A histidine, one turn of helix from a methionine, offered the site's most distinctive side chain: a ring able both to pack and to form hydrogen bonds. It belonged to a bacterial signal transduction histidine kinase dimerisation/phosphoacceptor domain-containing protein, the target of a 76-residue minibinder.

Target sequence: MQDEITHPVGQVRTLLHQLNNDLSLIMGHLDLALHSAGGNEKLLKRLEASRAATQRMAEHVRESQKAIKREC

Starting binder: MSEAERRIYRILRNLDAVRRDLRRSLGRIETAIVTLELSPDEEAMLEEIAFQIEDALERVDDAERILREILEALRS

All structures and changes in binding described here were computed, and none was measured.

The binder's first helix ran past the target's His60 and Met57, and its second followed a largely nonpolar stripe from Pro8 to Ala33. Every replacement was made in the binder, and each mutant was compared with the parent, the best design up to that point.

## Positions 49 and 66

With p.Ile49Ala + p.Ile66Leu, both in the second helix, predicted binding was much weaker. Ile49 had rested against the target's His29 and Leu30, which alanine scarcely reached. Leu66 kept the target's Gln11 and Val12 but lost Pro8. Thinner nonpolar packing at either place could have been responsible, and the starting design remained the parent.

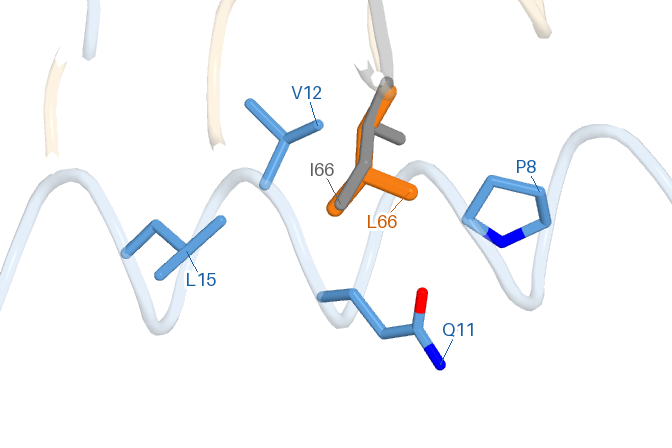
Replacement p.Ile66Leu, with the old side chain in gray, the new in orange, and target Pro8, Gln11, Val12 and Leu15 in blue. In every panel, a dashed line is a polar contact in that particular model; the text follows the consensus of the predictions, so the two can differ.

## Positions 15 and 36

Computed binding fell sharply for p.Leu15Tyr + p.Leu36Met, in the first helix. The binder's Leu15 had only grazed target Leu16 and Leu19, while Leu36 had lain against target Lys42 and Leu43. The mutant could not be placed reliably on the target, so no new contacts could explain the loss.

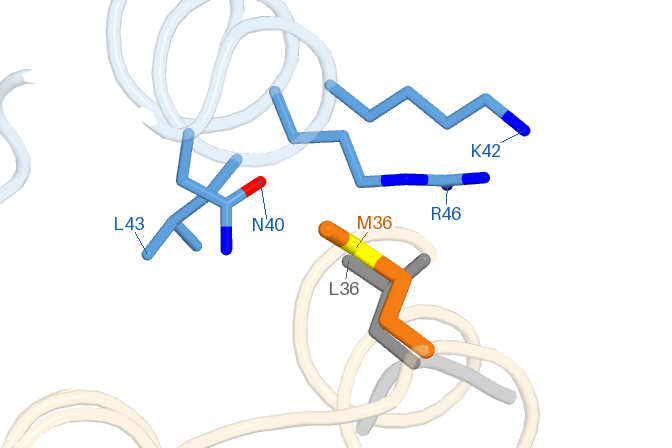
Replacement p.Leu36Met near target Asn40, Lys42, Leu43 and Arg46.

## Positions 14 and 17

The first-helix pair p.Asn14Leu + p.Ala17Asn was expected to reduce affinity. Asn14 had hydrogen-bonded to the target's His60 and Ser64. Leucine, which has no polar group, merely leaned on that histidine and Glu63. Asn17 also made less contact with the ring than alanine had, so both replacements plausibly loosened the hold on it.

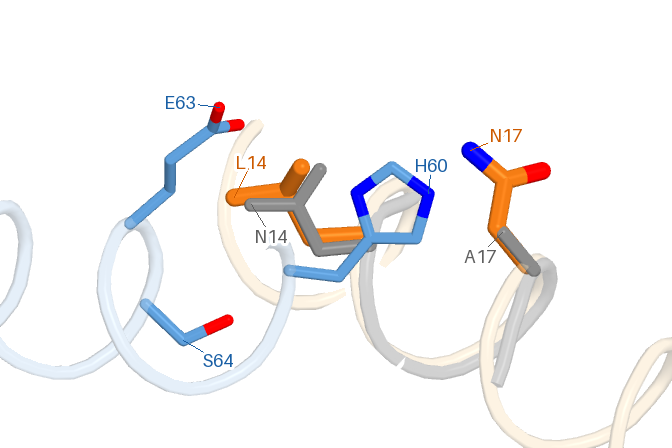
Replacements p.Asn14Leu + p.Ala17Asn beside target His60, Glu63 and Ser64.

## Positions 18 and 48

Predicted binding was weaker with p.Val18Thr + p.Glu48Thr. In the first helix, Val18 had touched target Met57 and His60, but threonine held only the methionine. In the second, Thr48 met target His29 as glutamate had. Suspicion therefore fell on position 18, where a hydroxyl had displaced a methyl group.

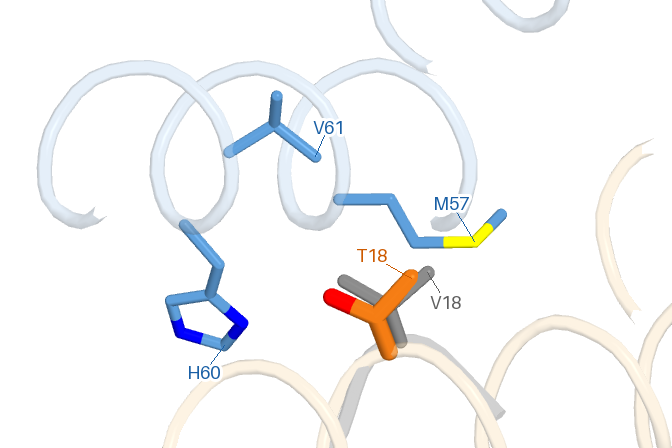
Replacement p.Val18Thr facing target Met57, His60 and Val61.

## Positions 36 and 67

For p.Leu36Val + p.Leu67Phe, computed binding went down. The shorter Val36 all but withdrew from the target's Lys42 and Leu43. In the second helix, Phe67 retained leucine's contact with target Val12 and added Leu16 and Ile68. Either the extra surface failed to offset the loss, or the ring was itself an awkward fit.

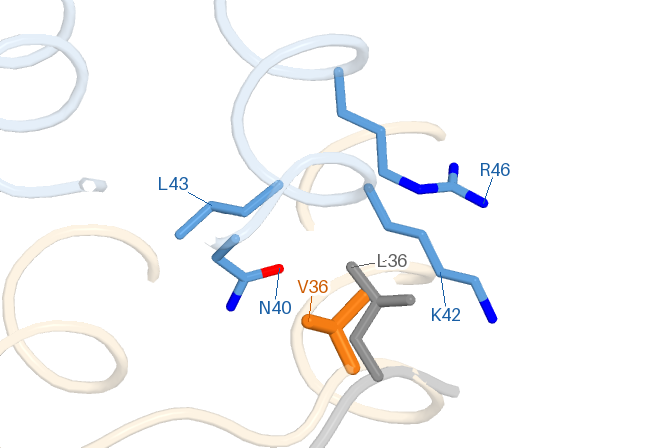
Replacement p.Leu36Val near target Asn40, Lys42, Leu43 and Arg46.

## Positions 18 and 60

The mutant p.Val18Glu + p.Val60Glu was expected to reduce affinity greatly. Glu18 kept the target's Met57 and His60 and gained a hydrogen bond to the backbone of its Val61. Glu60, in the second helix, still lay on target Leu19. Although these contacts survived, stripping water from carboxylates in nonpolar surroundings was probably costly.

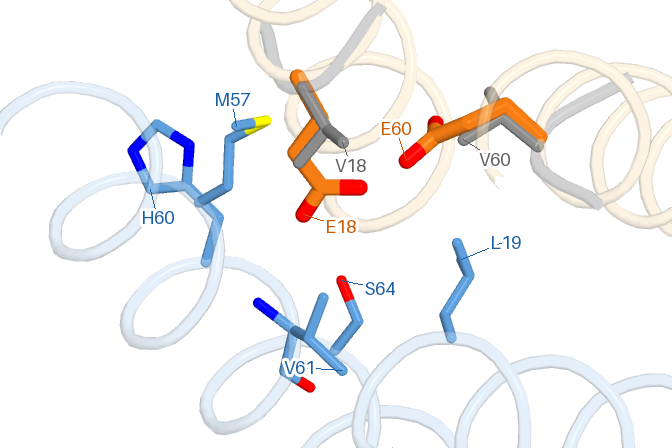
Replacements p.Val18Glu + p.Val60Glu among target Leu19, Met57, His60, Val61 and Ser64.

## Positions 11 and 63

Weaker binding was predicted for p.Ile11Val + p.Ala63Ser. Ile11, in the first helix, had spanned the target's Ser64, Ala67 and Ile68, whereas valine, a carbon shorter, reached only the serine. In the second helix, polar Ser63 just brushed the target Leu15 on which alanine had rested. Both changes appeared to give up hydrophobic contact.

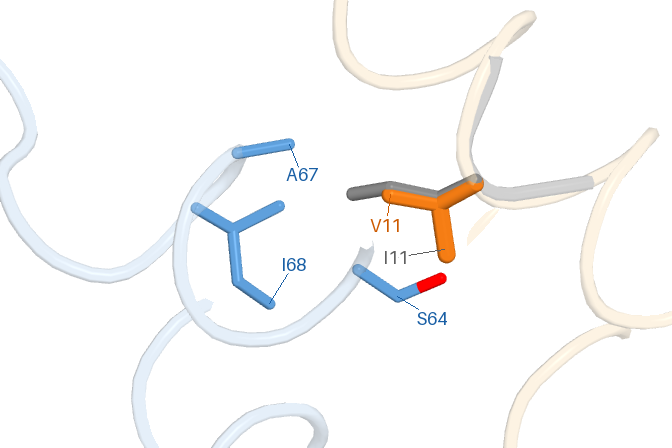
Replacement p.Ile11Val opposite target Ser64, Ala67 and Ile68.

## Positions 17 and 18

Computed binding dropped steeply with p.Ala17Ser + p.Val18Ser. Together, the original residues had covered target His60 and Met57, but the serines hardly touched them. The binder's Asn14 also lost its hydrogen bond to the histidine. Small polar side chains seemed poor substitutes for this nonpolar patch.

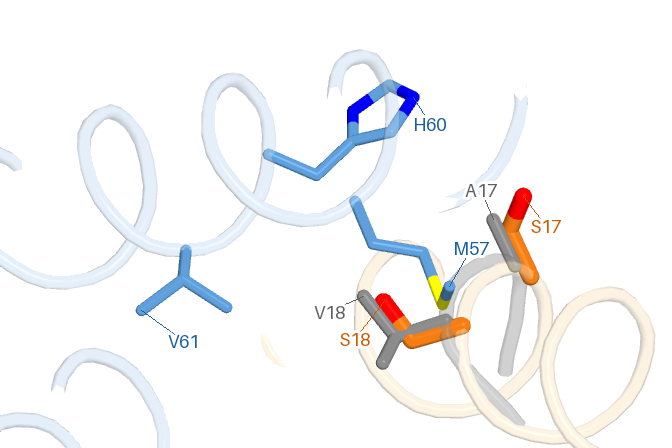
Replacements p.Ala17Ser + p.Val18Ser by target Met57, His60 and Val61.

## Positions 21 and 22

In the first helix, p.Asp21Ile + p.Leu22Tyr made predicted binding far weaker. Ile21 preserved aspartate's packing on target Ala53 and Met57 but could not form its salt bridge with Arg56. Tyr22 extended beyond leucine's partner, Met57, to target Leu23 and Ile26, and the binder's Ile53 lost touch with the latter. Lost charge pairing and crowding were both plausible causes.

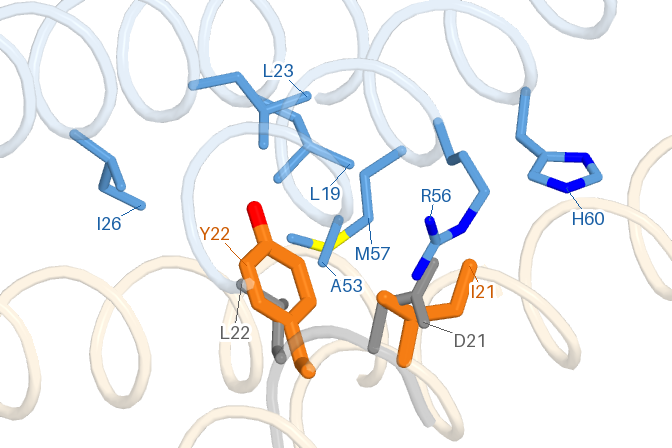
Replacements p.Asp21Ile + p.Leu22Tyr with target Leu23, Ile26, Ala53, Arg56 and Met57.

## Positions 15 and 28

A reduction in affinity was expected from p.Leu15Val + p.Arg28Lys, both in the first helix. Val15 lost even leucine's glancing contact with the target. Lys28 traded arginine's packing on target Ala49 for a backbone hydrogen bond with Arg46. The charge was conserved, so side-chain shape may have mattered.

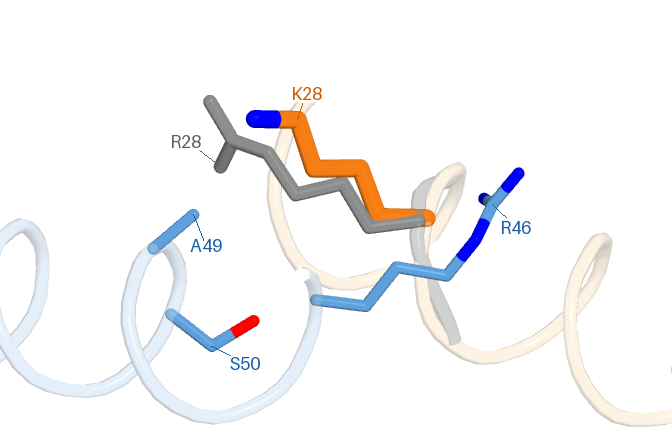
Replacement p.Arg28Lys near target Arg46, Ala49 and Ser50.

## Positions 15 and 18

With p.Leu15Phe + p.Val18Leu, computed binding went down a long way. Phe15 made firmer contact with target Leu16, but Leu18 kept only Met57, and both it and the binder's Asn14 parted from target His60. The bulkier pair may have held the first helix off the histidine, suggesting that hydrophobicity alone was insufficient.

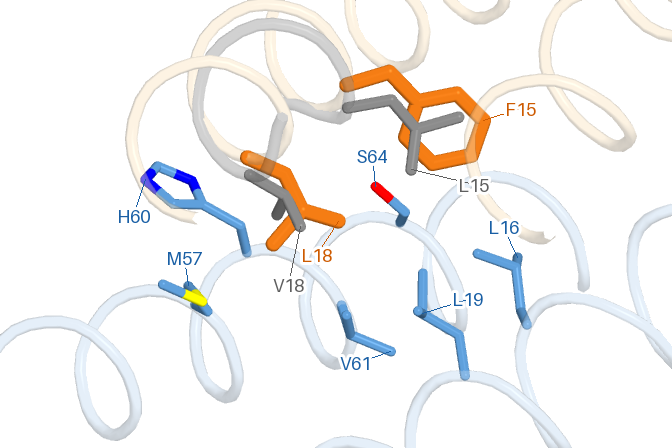
Replacements p.Leu15Phe + p.Val18Leu facing target Leu16, Leu19, Met57 and His60.

## Positions 56 and 59

Predicted binding was much weaker for p.Ala56Lys + p.Arg59Tyr, in the second helix. Arg59 had lain along target Leu15, Gln18 and Leu19, hydrogen-bonding to Gln18 and pairing with Asp22. Tyrosine retained only the packing on Leu15 and Gln18. Lys56, where alanine had made slight contact, reached target Leu19 and took over the salt bridge. Relocating the charge apparently did not reproduce what arginine had supplied.

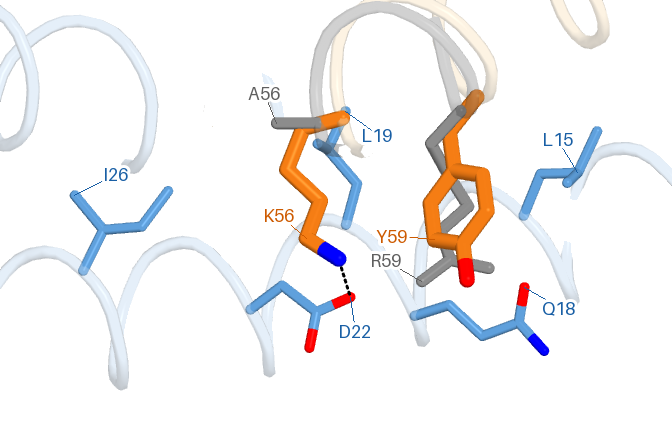
Replacements p.Ala56Lys + p.Arg59Tyr along target Leu15, Gln18, Leu19 and Asp22.

## Positions 49 and 67

The pair p.Ile49Tyr + p.Leu67Ser left computed binding essentially unchanged. Tyr49 kept the target's His29 and Leu30, added Ile26 and hydrogen-bonded to Ser50, while Ser67 nearly let go of target Val12. A gain may have balanced a loss, or both changes may have mattered little. The starting design was still the parent.

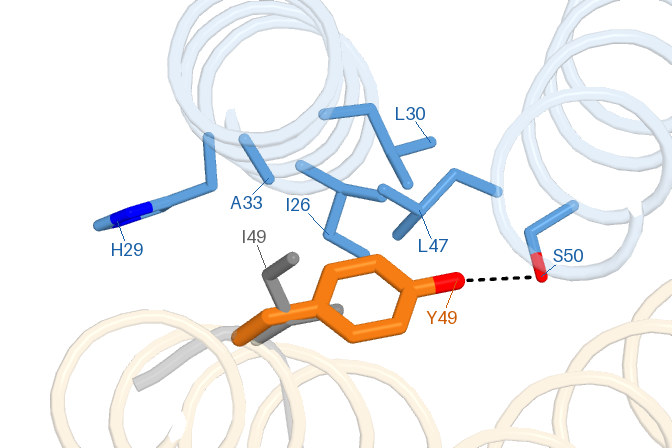
Replacement p.Ile49Tyr among target Ile26, His29, Leu30 and Ser50.

## Positions 32 and 53

The mutant p.Ala32Gly + p.Ile53Met was expected to enhance affinity. In the first helix, Gly32 skimmed target Arg46 as alanine had, and the binder's Thr31 lost contact with it. In the second, Met53 sat on target Ile26 just as isoleucine had. Flexible methionine may have fitted more comfortably, but the contacts did not explain the gain. This mutant became the parent.

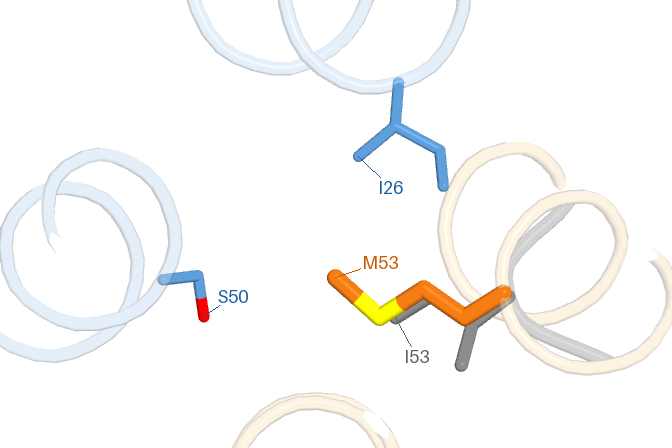
Replacement p.Ile53Met beside target Ile26 and Ser50.

## Positions 25 and 60

Relative to the new parent, p.Ser25Asn + p.Val60Ile made predicted binding far weaker. In the first helix, Asn25 turned serine's faint contact with target Ser50 into a hydrogen bond, while Ile60 stayed on target Leu19. However, the binder's Asn14 left target His60, and its Asp21 left Ala53. The added bulk may have shifted the helices, and neither replacement was kept.

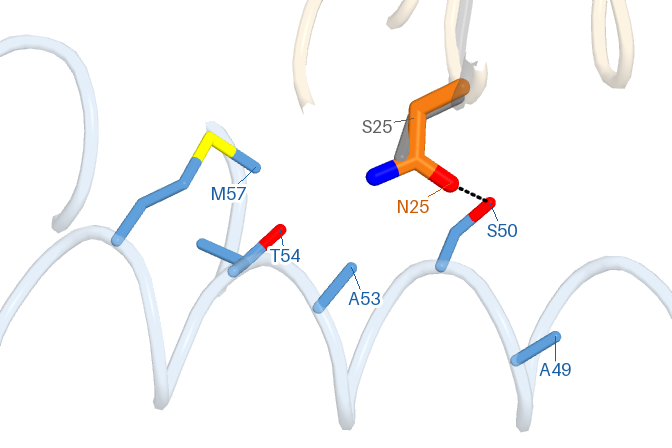
Replacement p.Ser25Asn near target Ala49, Ser50, Ala53 and Met57.

## Positions 21 and 42

Computed binding went up with p.Asp21Glu + p.Glu42Lys. Glu21 preserved the salt bridge to target Arg56 and the packing on Ala53 and Met57. In the second helix, the binder's Lys42 exchanged glutamate's contact with target Leu43 for one with Ala37 and a hydrogen bond to the backbone of Ser36. Its neighbour Met45 gained target Leu32. The longer acid, the new hydrogen bond or both could have helped, and the pair was retained.

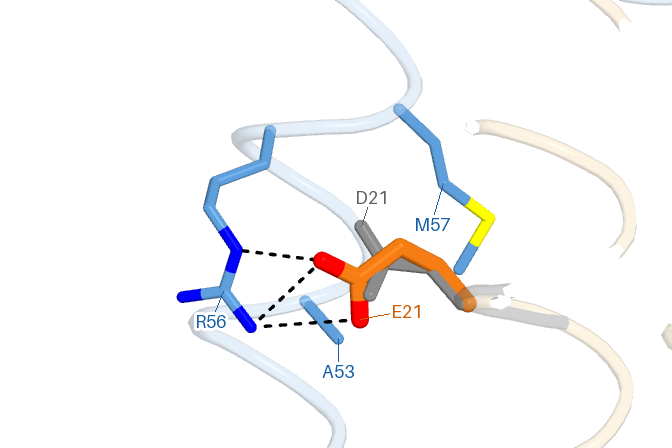
Replacement p.Asp21Glu with target Ala53, Arg56 and Met57.

## What the predictions favored

The best design carried p.Asp21Glu + p.Ala32Gly + p.Glu42Lys + p.Ile53Met. Its predicted binding was stronger than the starting design's, and its interface was modelled with confidence.

Final binder: MSEAERRIYRILRNLDAVRRELRRSLGRIETGIVTLELSPDKEAMLEEIAFQMEDALERVDDAERILREILEALRS

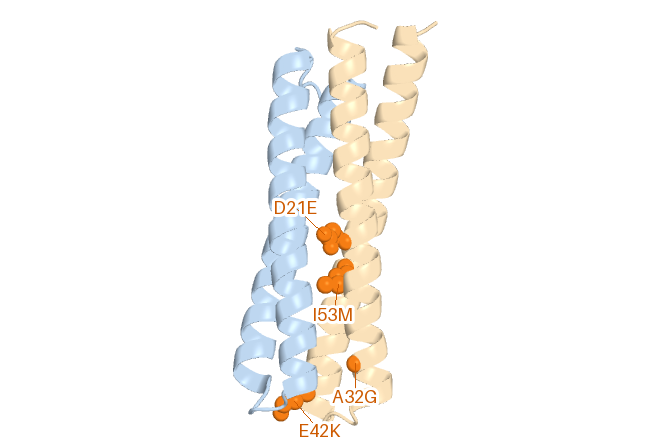
The final complex, with the target pale blue, the binder pale orange and the side chains that differ from the start as orange spheres.

Because replacements came in pairs, preferences at single positions remained inferences. Around the target's His60 and Met57, the predictions favored a hydrogen-bonding Asn14 beside compact, nonpolar Ala17 and Val18. Every mutant altered at binder position 18 lost predicted affinity, whether the newcomer was polar, charged or larger.

The target's charges were best met by an acid at binder position 21 for Arg56, and by arginine at 59 for Asp22 and Gln18. Its nonpolar surfaces suited binder Ile11, Leu36, Met53, Val60, Ala63 and Ile66, with a substantial side chain, isoleucine or perhaps tyrosine, at 49. Lysine at binder position 42 offered a link to the target backbone.

The changes to avoid were shortening the hydrophobic side chains at binder positions 11, 36 and 49, placing acids against nonpolar surface, and adding bulk at 15, 22, 25 or 60. New contacts brought no predicted benefit in mutants that also loosened the hold on the target's His60.